The target was the Sphingomonadales ribosome-associated heat shock protein implicated in recycling of the 50S subunit, possibly a single domain of it.

Target sequence: MRLDRLLVYLRLARTRSRACAFIEEGHIRLNGRHVRRAKEEIGIGDILVLPWGDGVRIIEILSLPDRRGPPGMARSHYRELDRSAQSAIAPNQTDD

Starting minibinder sequence: SPELRRRFEELLEEFKRRIEEQASKRSPKVIRTAGDIYDAFKVLAWKEPSPRMIRQLERFIRMLQ

This is the structural model for those sequences.
């Protein structure tokens, strides 16, 4: 699945244009490498590392969305490995 | 703030050292991900480190113990 569309469907970017701009900055990491192309193919099990505000987000893709759904559905497609940057997702303990 | 930058740079060095220590103990996927986190923090620190950024980095260091 294209990275630019994935970011929009996961609600990590509001629009395709903003997703492309974010990707082209070249600061997104994918499985140990930089990603600069909006057309980059992302699959299940891929780990994205993103500079985000004043922190870092680590996102493992659990499934590929077929549309931009509600926020809860969007979050069901990925697991976030660090809760301190945003307090929204607990680690594997799940007791937040 | 020069104090926050010094602290952040110390933590980055510690994180890199911890990654190297864990390289033989952890899977390549875990080490590769830790390296990506390290590089992402370096990008963020180019501007101005924040206390929140420092606390997050401290947490990642502890997770790699």
């Amino acid at each position: 699945m294209r990275l630019d569309r994935l970011l929009v469907y996961l609600r990590l970017a509001r629009t395709r244009s903003r997703a492309c701009a974010f990707i082209e900055e070249g600061h997104i990491r994918l499985n140990g490498r930089h990603v600069r192309r909006a057309k980059e193919e992302i699959g299940i099990g891929d780990i994205l590392v993103l500079p985000w505000g004043d922190g870092v987000r680590i996102i493992e893709i659990l499934s590929l969305p077929d549309r931009r759904g509600p926020p809860g559905m969007a979050r069901s497609h990925y697991r976030e490995l660090d809760r301190s940057a945003q307090s929204a997702i607990a680690p594997n303990q799940t007791d937040d | 703030s020069p104090e926050l930058r010094r602290r952040f740079e110390e933590l980055l060095e510690e994180f890199k050292r911890r990654i190297e220590e864990q390289a033989s103990k952890r899977s390549p996927k875990v080490i590769r991900t830790a390296g990506d986190i390290y590089d992402a923090f370096k990008v963020l620190a180019w501007k101005e480190p924040s206390p929140r950024m420092i606390r997050q980095l401290e947490r990642f260091i502890r997770m790699l113990q």

All structures and binding effects were computed from modelled interfaces rather than measured.

## Trial 1

Binder Leu44, which lay against target Pro51 and Gly55 from helix 2, was changed to Ile. Adding this substitution was predicted to weaken binding. Ile kept both contacts, but the binder shifted, reaching target Ile89 while its Arg52 stopped packing against target Asp54. Branching nearer the backbone may have fitted this spot less well.

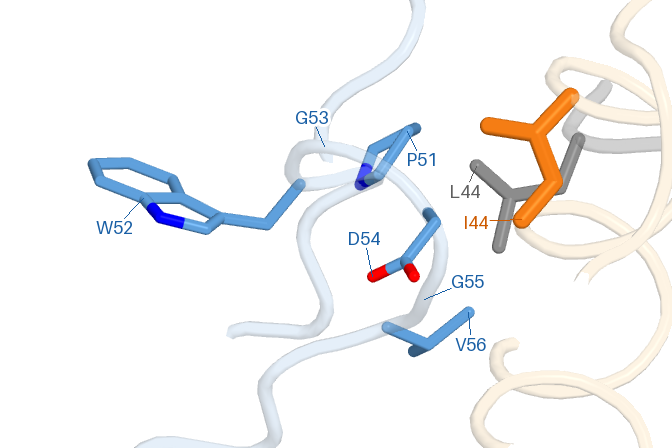
Leu44 to Ile near target Pro51 and Gly55, with the old side chain gray, the new one orange and target residues blue. Each close-up shows one of several predicted models, with close polar atoms joined by dashes; the text counts only contacts that most of the models share.

## Trial 2

Binder Arg52, in helix 3, formed a salt bridge with target Asp54 and was changed to Ala. The change was computed to be neutral. Ala made no lasting contact, so the bridge appeared dispensable.

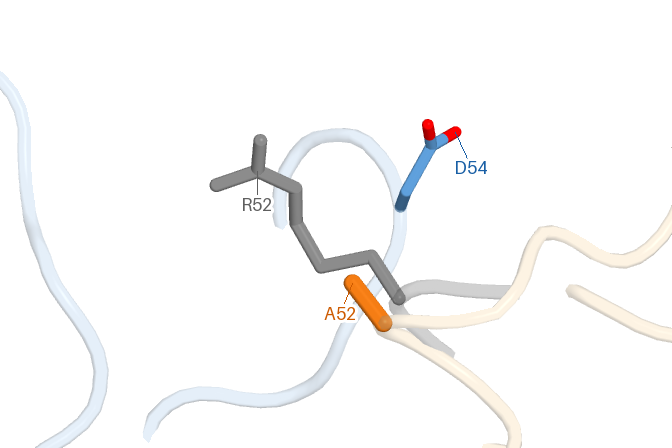
Arg52 to Ala beside target Asp54.

## Trial 3

Binder Arg32, resting on target Asn31 and Gly32 from helix 2, became Met. Predicted affinity stayed about level with the starting design. Met covered the same residues, suggesting that the charge mattered little.

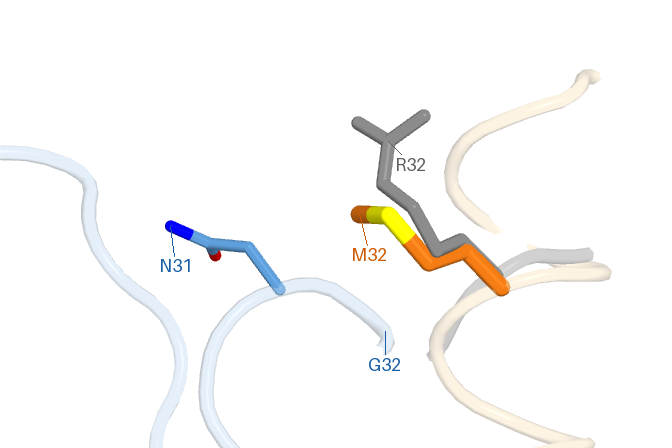
Arg32 to Met beside target Asn31 and Gly32.

## Trial 4

Binder Met63, in helix 3, grazed target Leu81 and was changed to Lys. This was expected to make little difference to binding. Lys only brushed target Leu81, Asp82 and Ser84, forming no salt bridge.

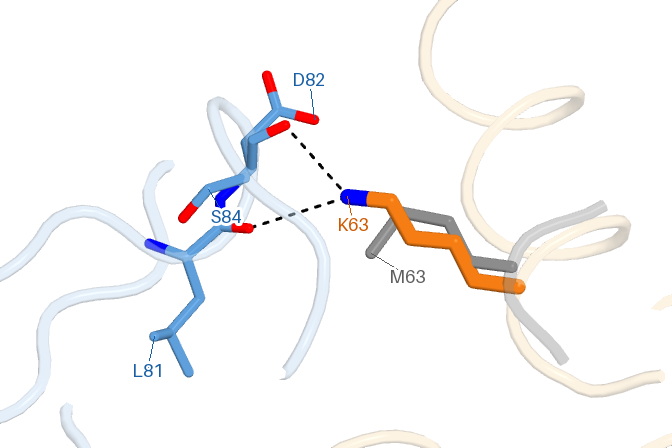
Met63 to Lys near target Leu81, Asp82 and Ser84.

## Trial 5

Binder Gln56, in helix 3, became Arg. It had packed against target Val56 and hydrogen-bonded to that residue's backbone and to target Asp82. The change was predicted to hurt binding severely. Arg formed a salt bridge with Asp82 but lost Val56, and the binder shifted. The charge pair apparently could not replace a well-placed amide.

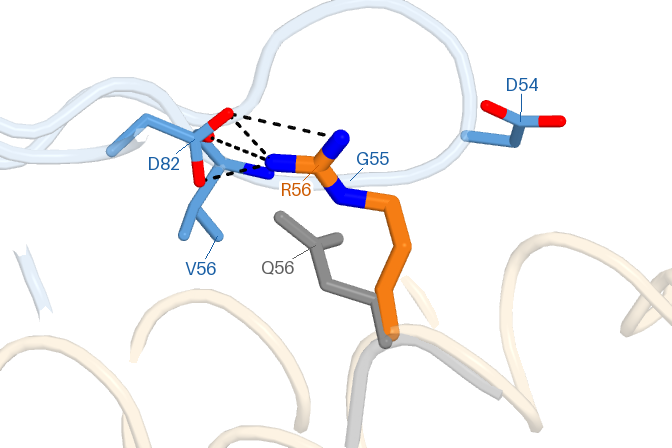
Gln56 to Arg near target Val56 and Asp82, with the old binder laid onto the new pose.

## Trial 6

Binder Asp39, in helix 2, formed a salt bridge with target Arg29 and was changed to Tyr. Predicted affinity rose, and this variant became the working design. Tyr packed against Arg29, and binder Ala40 gained contact with target Pro51. An aromatic ring can lie along an arginine, which may have outweighed the lost bridge, especially as binder Asp36 still paired with that charge.

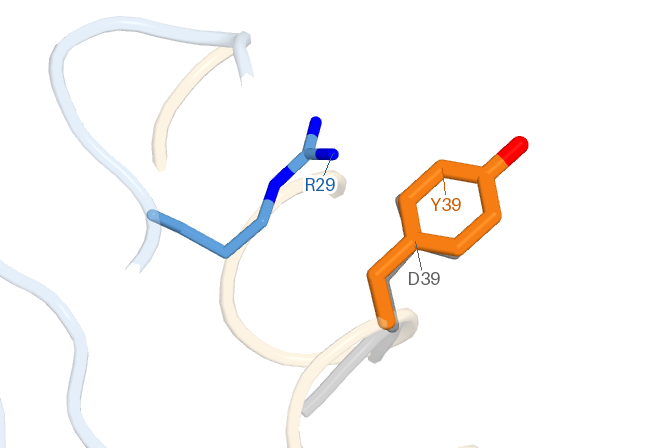
Asp39 to Tyr beside target Arg29.

## Trial 7

The binder received Ala40 to Asn, Ser50 to Thr, Met53 to Arg and Phe60 to Leu. On the target, Ala40 had touched Pro51 and Val56, Ser50 and Met53 had met Asp54, and Phe60 had covered Ile58 and Asp82. Adding these was expected to weaken binding. Asn and Arg gained hydrogen bonds to the target backbone, but Leu scarcely reached Phe60's partners, and binder Val43 and Leu44 left target Pro51. Lost nonpolar packing was a plausible cause, though no substitution was isolated.

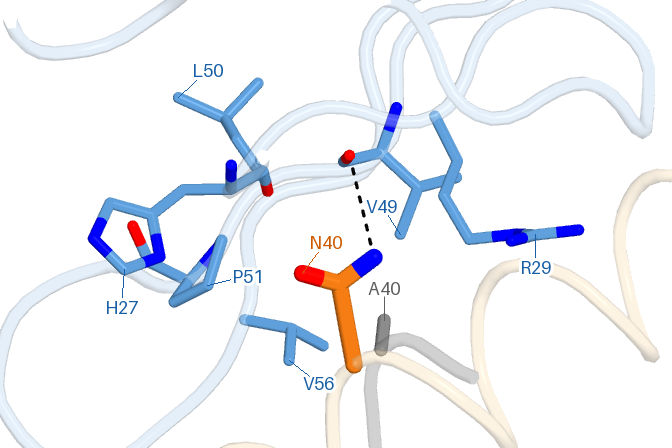
Ala40 to Asn near target Val49, Leu50, Pro51 and Val56.

## Trial 8

Binder Lys47, in the loop after helix 2, brushed target Gly53 and became Arg. The change was modelled as neutral. Arg hydrogen-bonded to the Gly53 backbone, evidently for little gain.

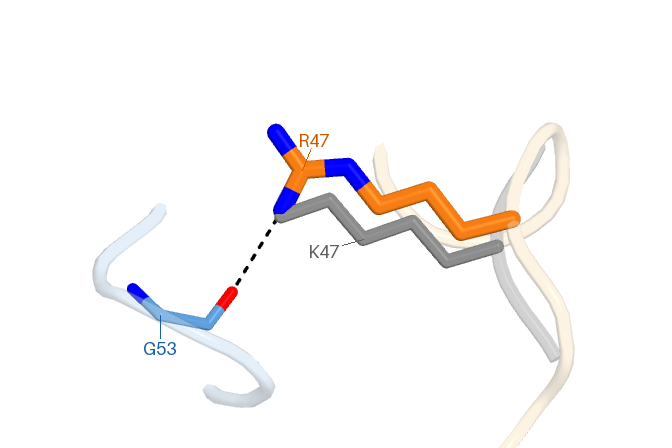
Lys47 to Arg beside target Gly53.

## Trial 9

Binder Gln56, which packed against target Gly55 and Val56 and hydrogen-bonded to the Val56 backbone and Asp82, became Met. Predicted affinity sank far below the working design's. Met retained the packing but neither hydrogen bond, and the binder moved. Together with the Arg variant, this suggested that the amide's bonds helped set the binder's position.

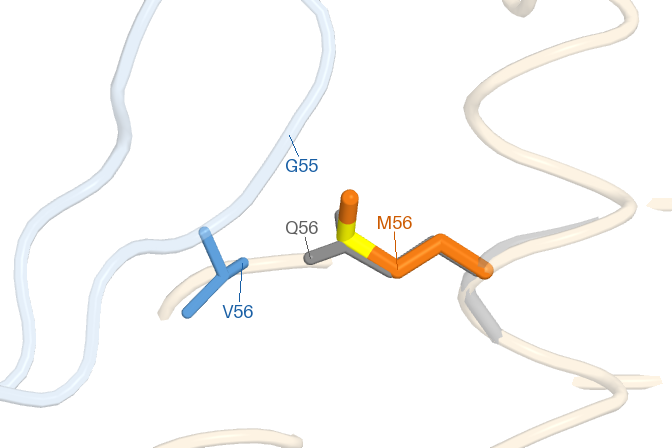
Gln56 to Met near target Gly55 and Val56, with the old binder laid onto the new pose.

## Trial 10

The binder received Asp36 to Ser, Leu44 to Gly, Arg52 to Glu and Phe60 to Arg. Asp36 had bonded to target Arg29 and the Gly32 backbone, while the others had met target Pro51, Asp54 and Ile58, respectively. These were expected to make binding much weaker. No reliable bound arrangement emerged. Removing a salt bridge, stripping nonpolar surface and placing an acid near target Asp54 could all have contributed.

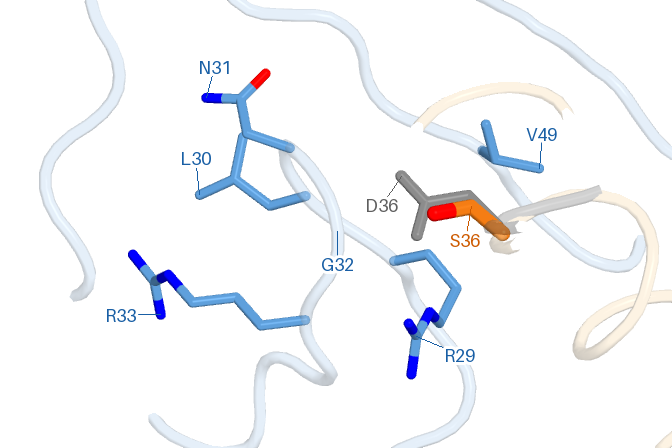
Asp36 to Ser near target Arg29, Gly32 and Val49, with the variant laid onto the earlier design's pose.

## Trial 11

The binder received Asp36 to Asn, Tyr39 to Phe, Phe41 to Tyr and Arg52 to Ile. The first two had engaged target Arg29, Phe41 target Val56, and Arg52 target Asp54. The changes were predicted to hurt binding badly. The complex could not be modelled with confidence. As in trial 10, binder Asp36 lost its charge, making it a suspect, although it was never changed alone.

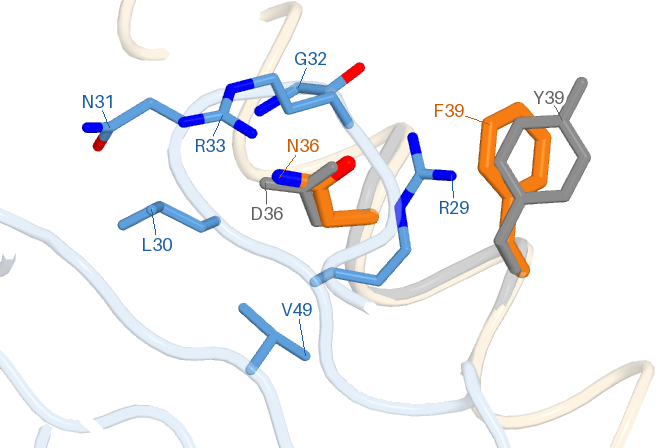
Asp36 to Asn and Tyr39 to Phe near target Arg29 and Gly32, with the variant laid onto the earlier design's pose.

## Trial 12

The binder received Arg32 to Met, Thr33 to Ile, Ser50 to Thr and Met63 to Gln. On the target, Arg32 had touched Asn31 and Gly32, Thr33 had skimmed Ile47 and Ile58, and Ser50 had hydrogen-bonded to Asp54; Met63 had no consistent partner. Computed affinity rose, and all four were carried forward in the working design.

Ile33 packed against target Ile47, Ala88 and Ile89, while Gln63 hydrogen-bonded to target Ser87 and touched Ile89 and Ala90. Met32 kept the old contacts, and Thr50 added packing against target Asp54. Binder Val30, Ile37 and Phe60 also met target Ile89. Engaging this loop may have explained the gain, but no single substitution could be credited.

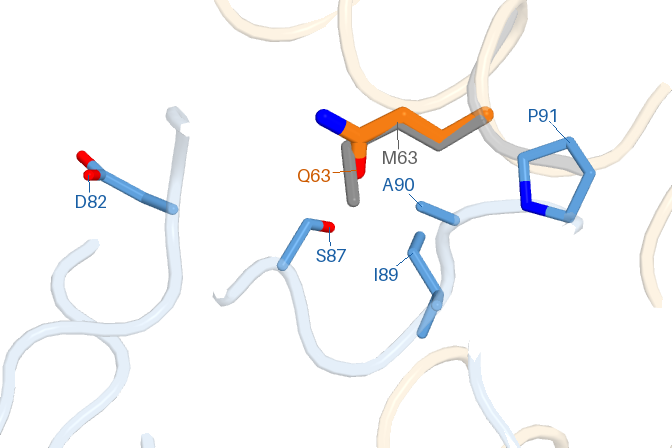
Met63 to Gln near target Ser87, Ile89 and Ala90, with the old binder laid onto the new pose.

## Trial 13

The binder received Lys29 to Glu, Ala34 to Phe, Gln63 to Val and Gln65 to Ser. Gln63 had bonded to target Ser87, while the others had only grazed target Ile47, Ile89 and Pro91, respectively. Adding these was predicted to weaken binding. Phe34 reached target Ile89, but binder Ile37 and Phe60 left it, and Val63 touched target Gln86 instead of bonding to Ser87. The combination may have displaced the loop.

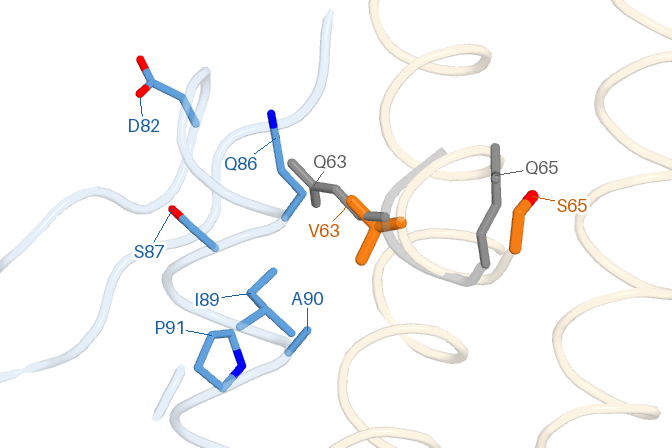
Gln63 to Val and Gln65 to Ser near target Gln86, Ser87, Ile89 and Pro91.

## Trial 14

Binder Lys47, now hydrogen-bonded to the backbone of target Gly53, became Arg. The change was computed to be neutral. Arg made the same bond, so either basic residue seemed to serve.

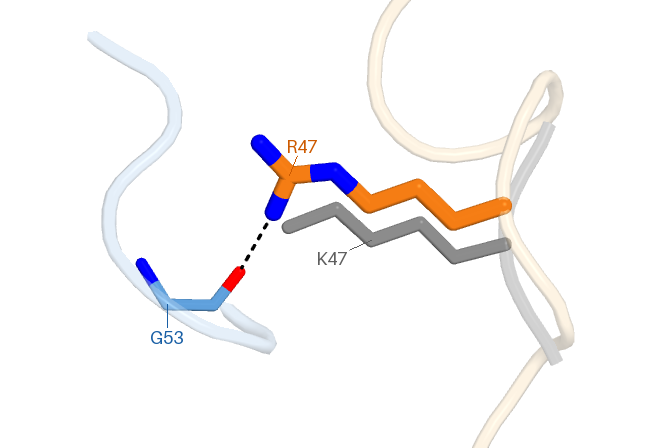
Lys47 to Arg beside target Gly53.

## Trial 15

The binder received Phe15 to Trp, Arg26 to Asp, Leu44 to Phe and Gln63 to Glu. Leu44 had touched target Pro51 and Gly55, and the other three target Ile89. Predicted affinity fell far below the working design's. Phe44 kept its partners, but the other new residues made no stable contact, and binder Val30, Ile37 and Phe60 lost target Ile89. Release of that loop or crowding at binder position 44 may have contributed.

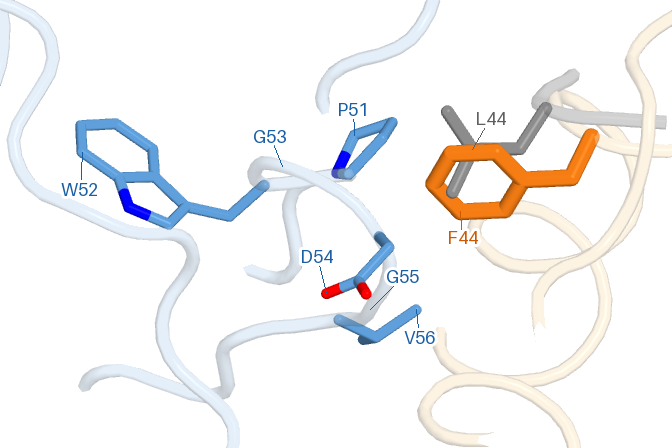
Leu44 to Phe near target Pro51 and Gly55.

## Trial 16

Binder Val30, in helix 2, packed against target Ile89 and became Glu. This was expected to leave binding about the same. Glu made no lasting contact, and binder Ile37, Phe60 and Gln63 also left Ile89. Contacts gained with target Pro51 and Ser84 may have compensated, or the Ile89 packing mattered less than its extent implied.

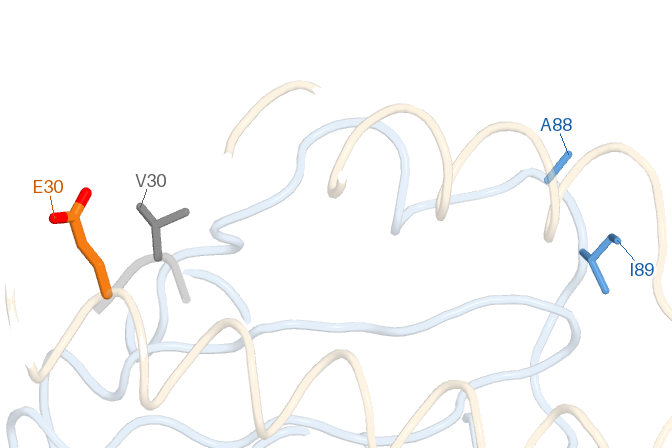
Val30 to Glu near target Ala88 and Ile89.

## Trial 17

Binder Lys16, in helix 1 and without a regular target partner, became Arg. The change was predicted to be neutral. Arg likewise stayed clear of the target.

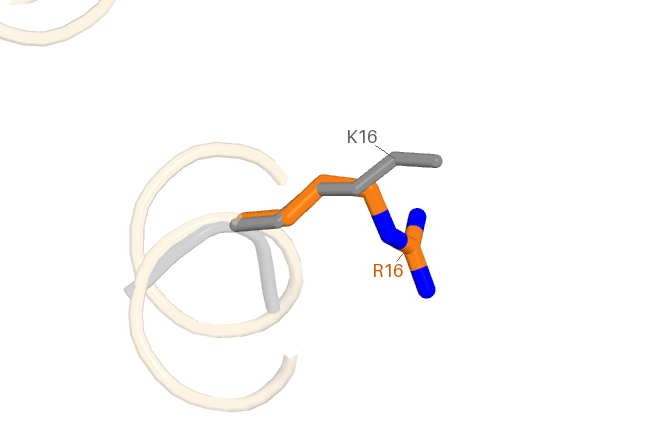
Lys16 to Arg, with no target residue close enough to draw.

## Trial 18

Binder Glu13, also in helix 1 and off the interface, became Ala. Modelled affinity stayed roughly level with the working design. Ala found no partner, and a new contact between binder Arg26 and target Pro91 brought no evident benefit.

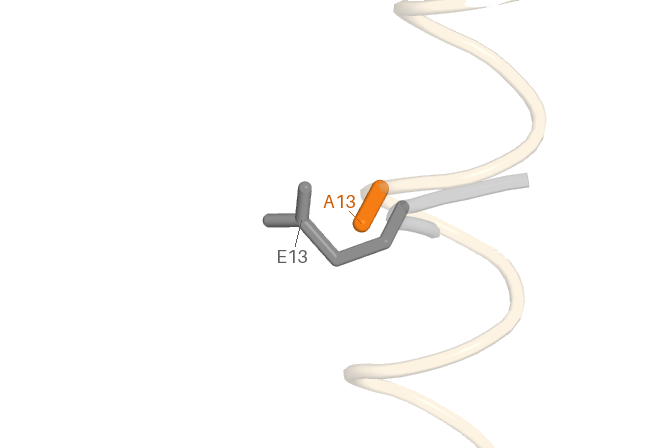
Glu13 to Ala, with no target residue close enough to draw.

## Trial 19

Binder Arg26, in the loop before helix 2, hydrogen-bonded to the backbone of target Ile89 and became Lys. This was expected to make little difference to binding. The bond disappeared, as did binder Ile37's contact with Ile89, suggesting that neither was essential.

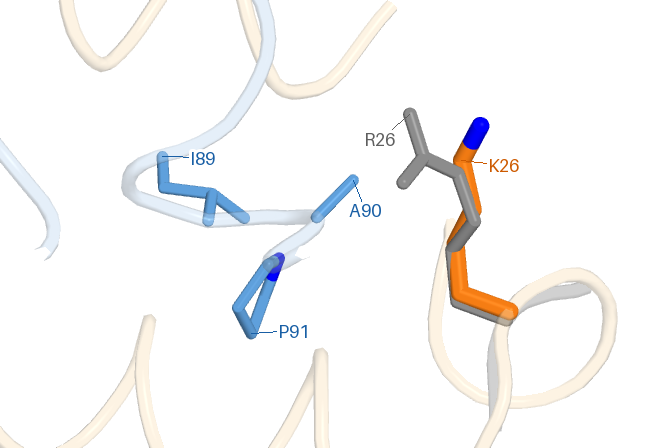
Arg26 to Lys near target Ile89, Ala90 and Pro91.

## Final design

The best design was that of trial 12, which had a confidently modelled interface and was predicted to bind more tightly than the start. It carried Arg32 to Met, Thr33 to Ile, Asp39 to Tyr, Ser50 to Thr and Met63 to Gln.

Final sequence: SPELRRRFEELLEEFKRRIEEQASKRSPKVIMIAGDIYYAFKVLAWKEPTPRMIRQLERFIRQLQ

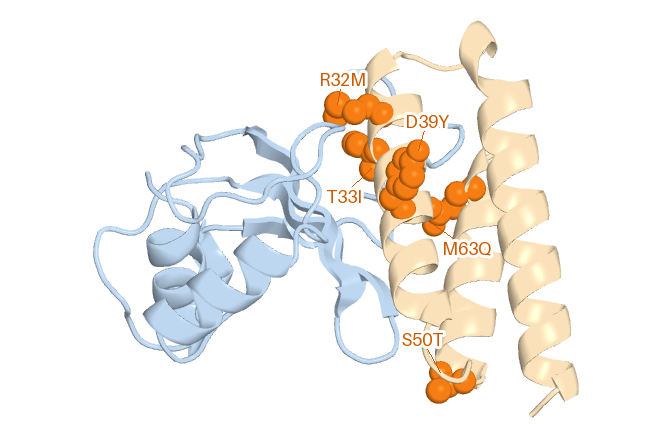
The whole final complex, with the target pale blue, the binder pale orange and side chains that differ from the start as orange spheres.

Most clearly, the predictions favored Gln at binder position 56, bonded to the backbone of target Val56, and disfavored Arg or Met there. At target Arg29 they favored Tyr over Asp at binder position 39, with weaker evidence for keeping the acidic binder Asp36. Against target Pro51 and Gly55 they preferred Leu to Ile at binder position 44.

Evidence from combined substitutions favored keeping binder Ala40 and Phe60 on the nonpolar surface around target Val56 and Ile58, and engaging the target's Ser87 to Ala90 loop with a hydrophobic Ile33 and a neutral, polar Gln63. Binder positions 13, 16, 26, 30, 32, 47 and 52 tolerated the single substitutions tried. Overall, the predictions argued against trading nonpolar packing or the Gln56 backbone bond for extra polar contacts.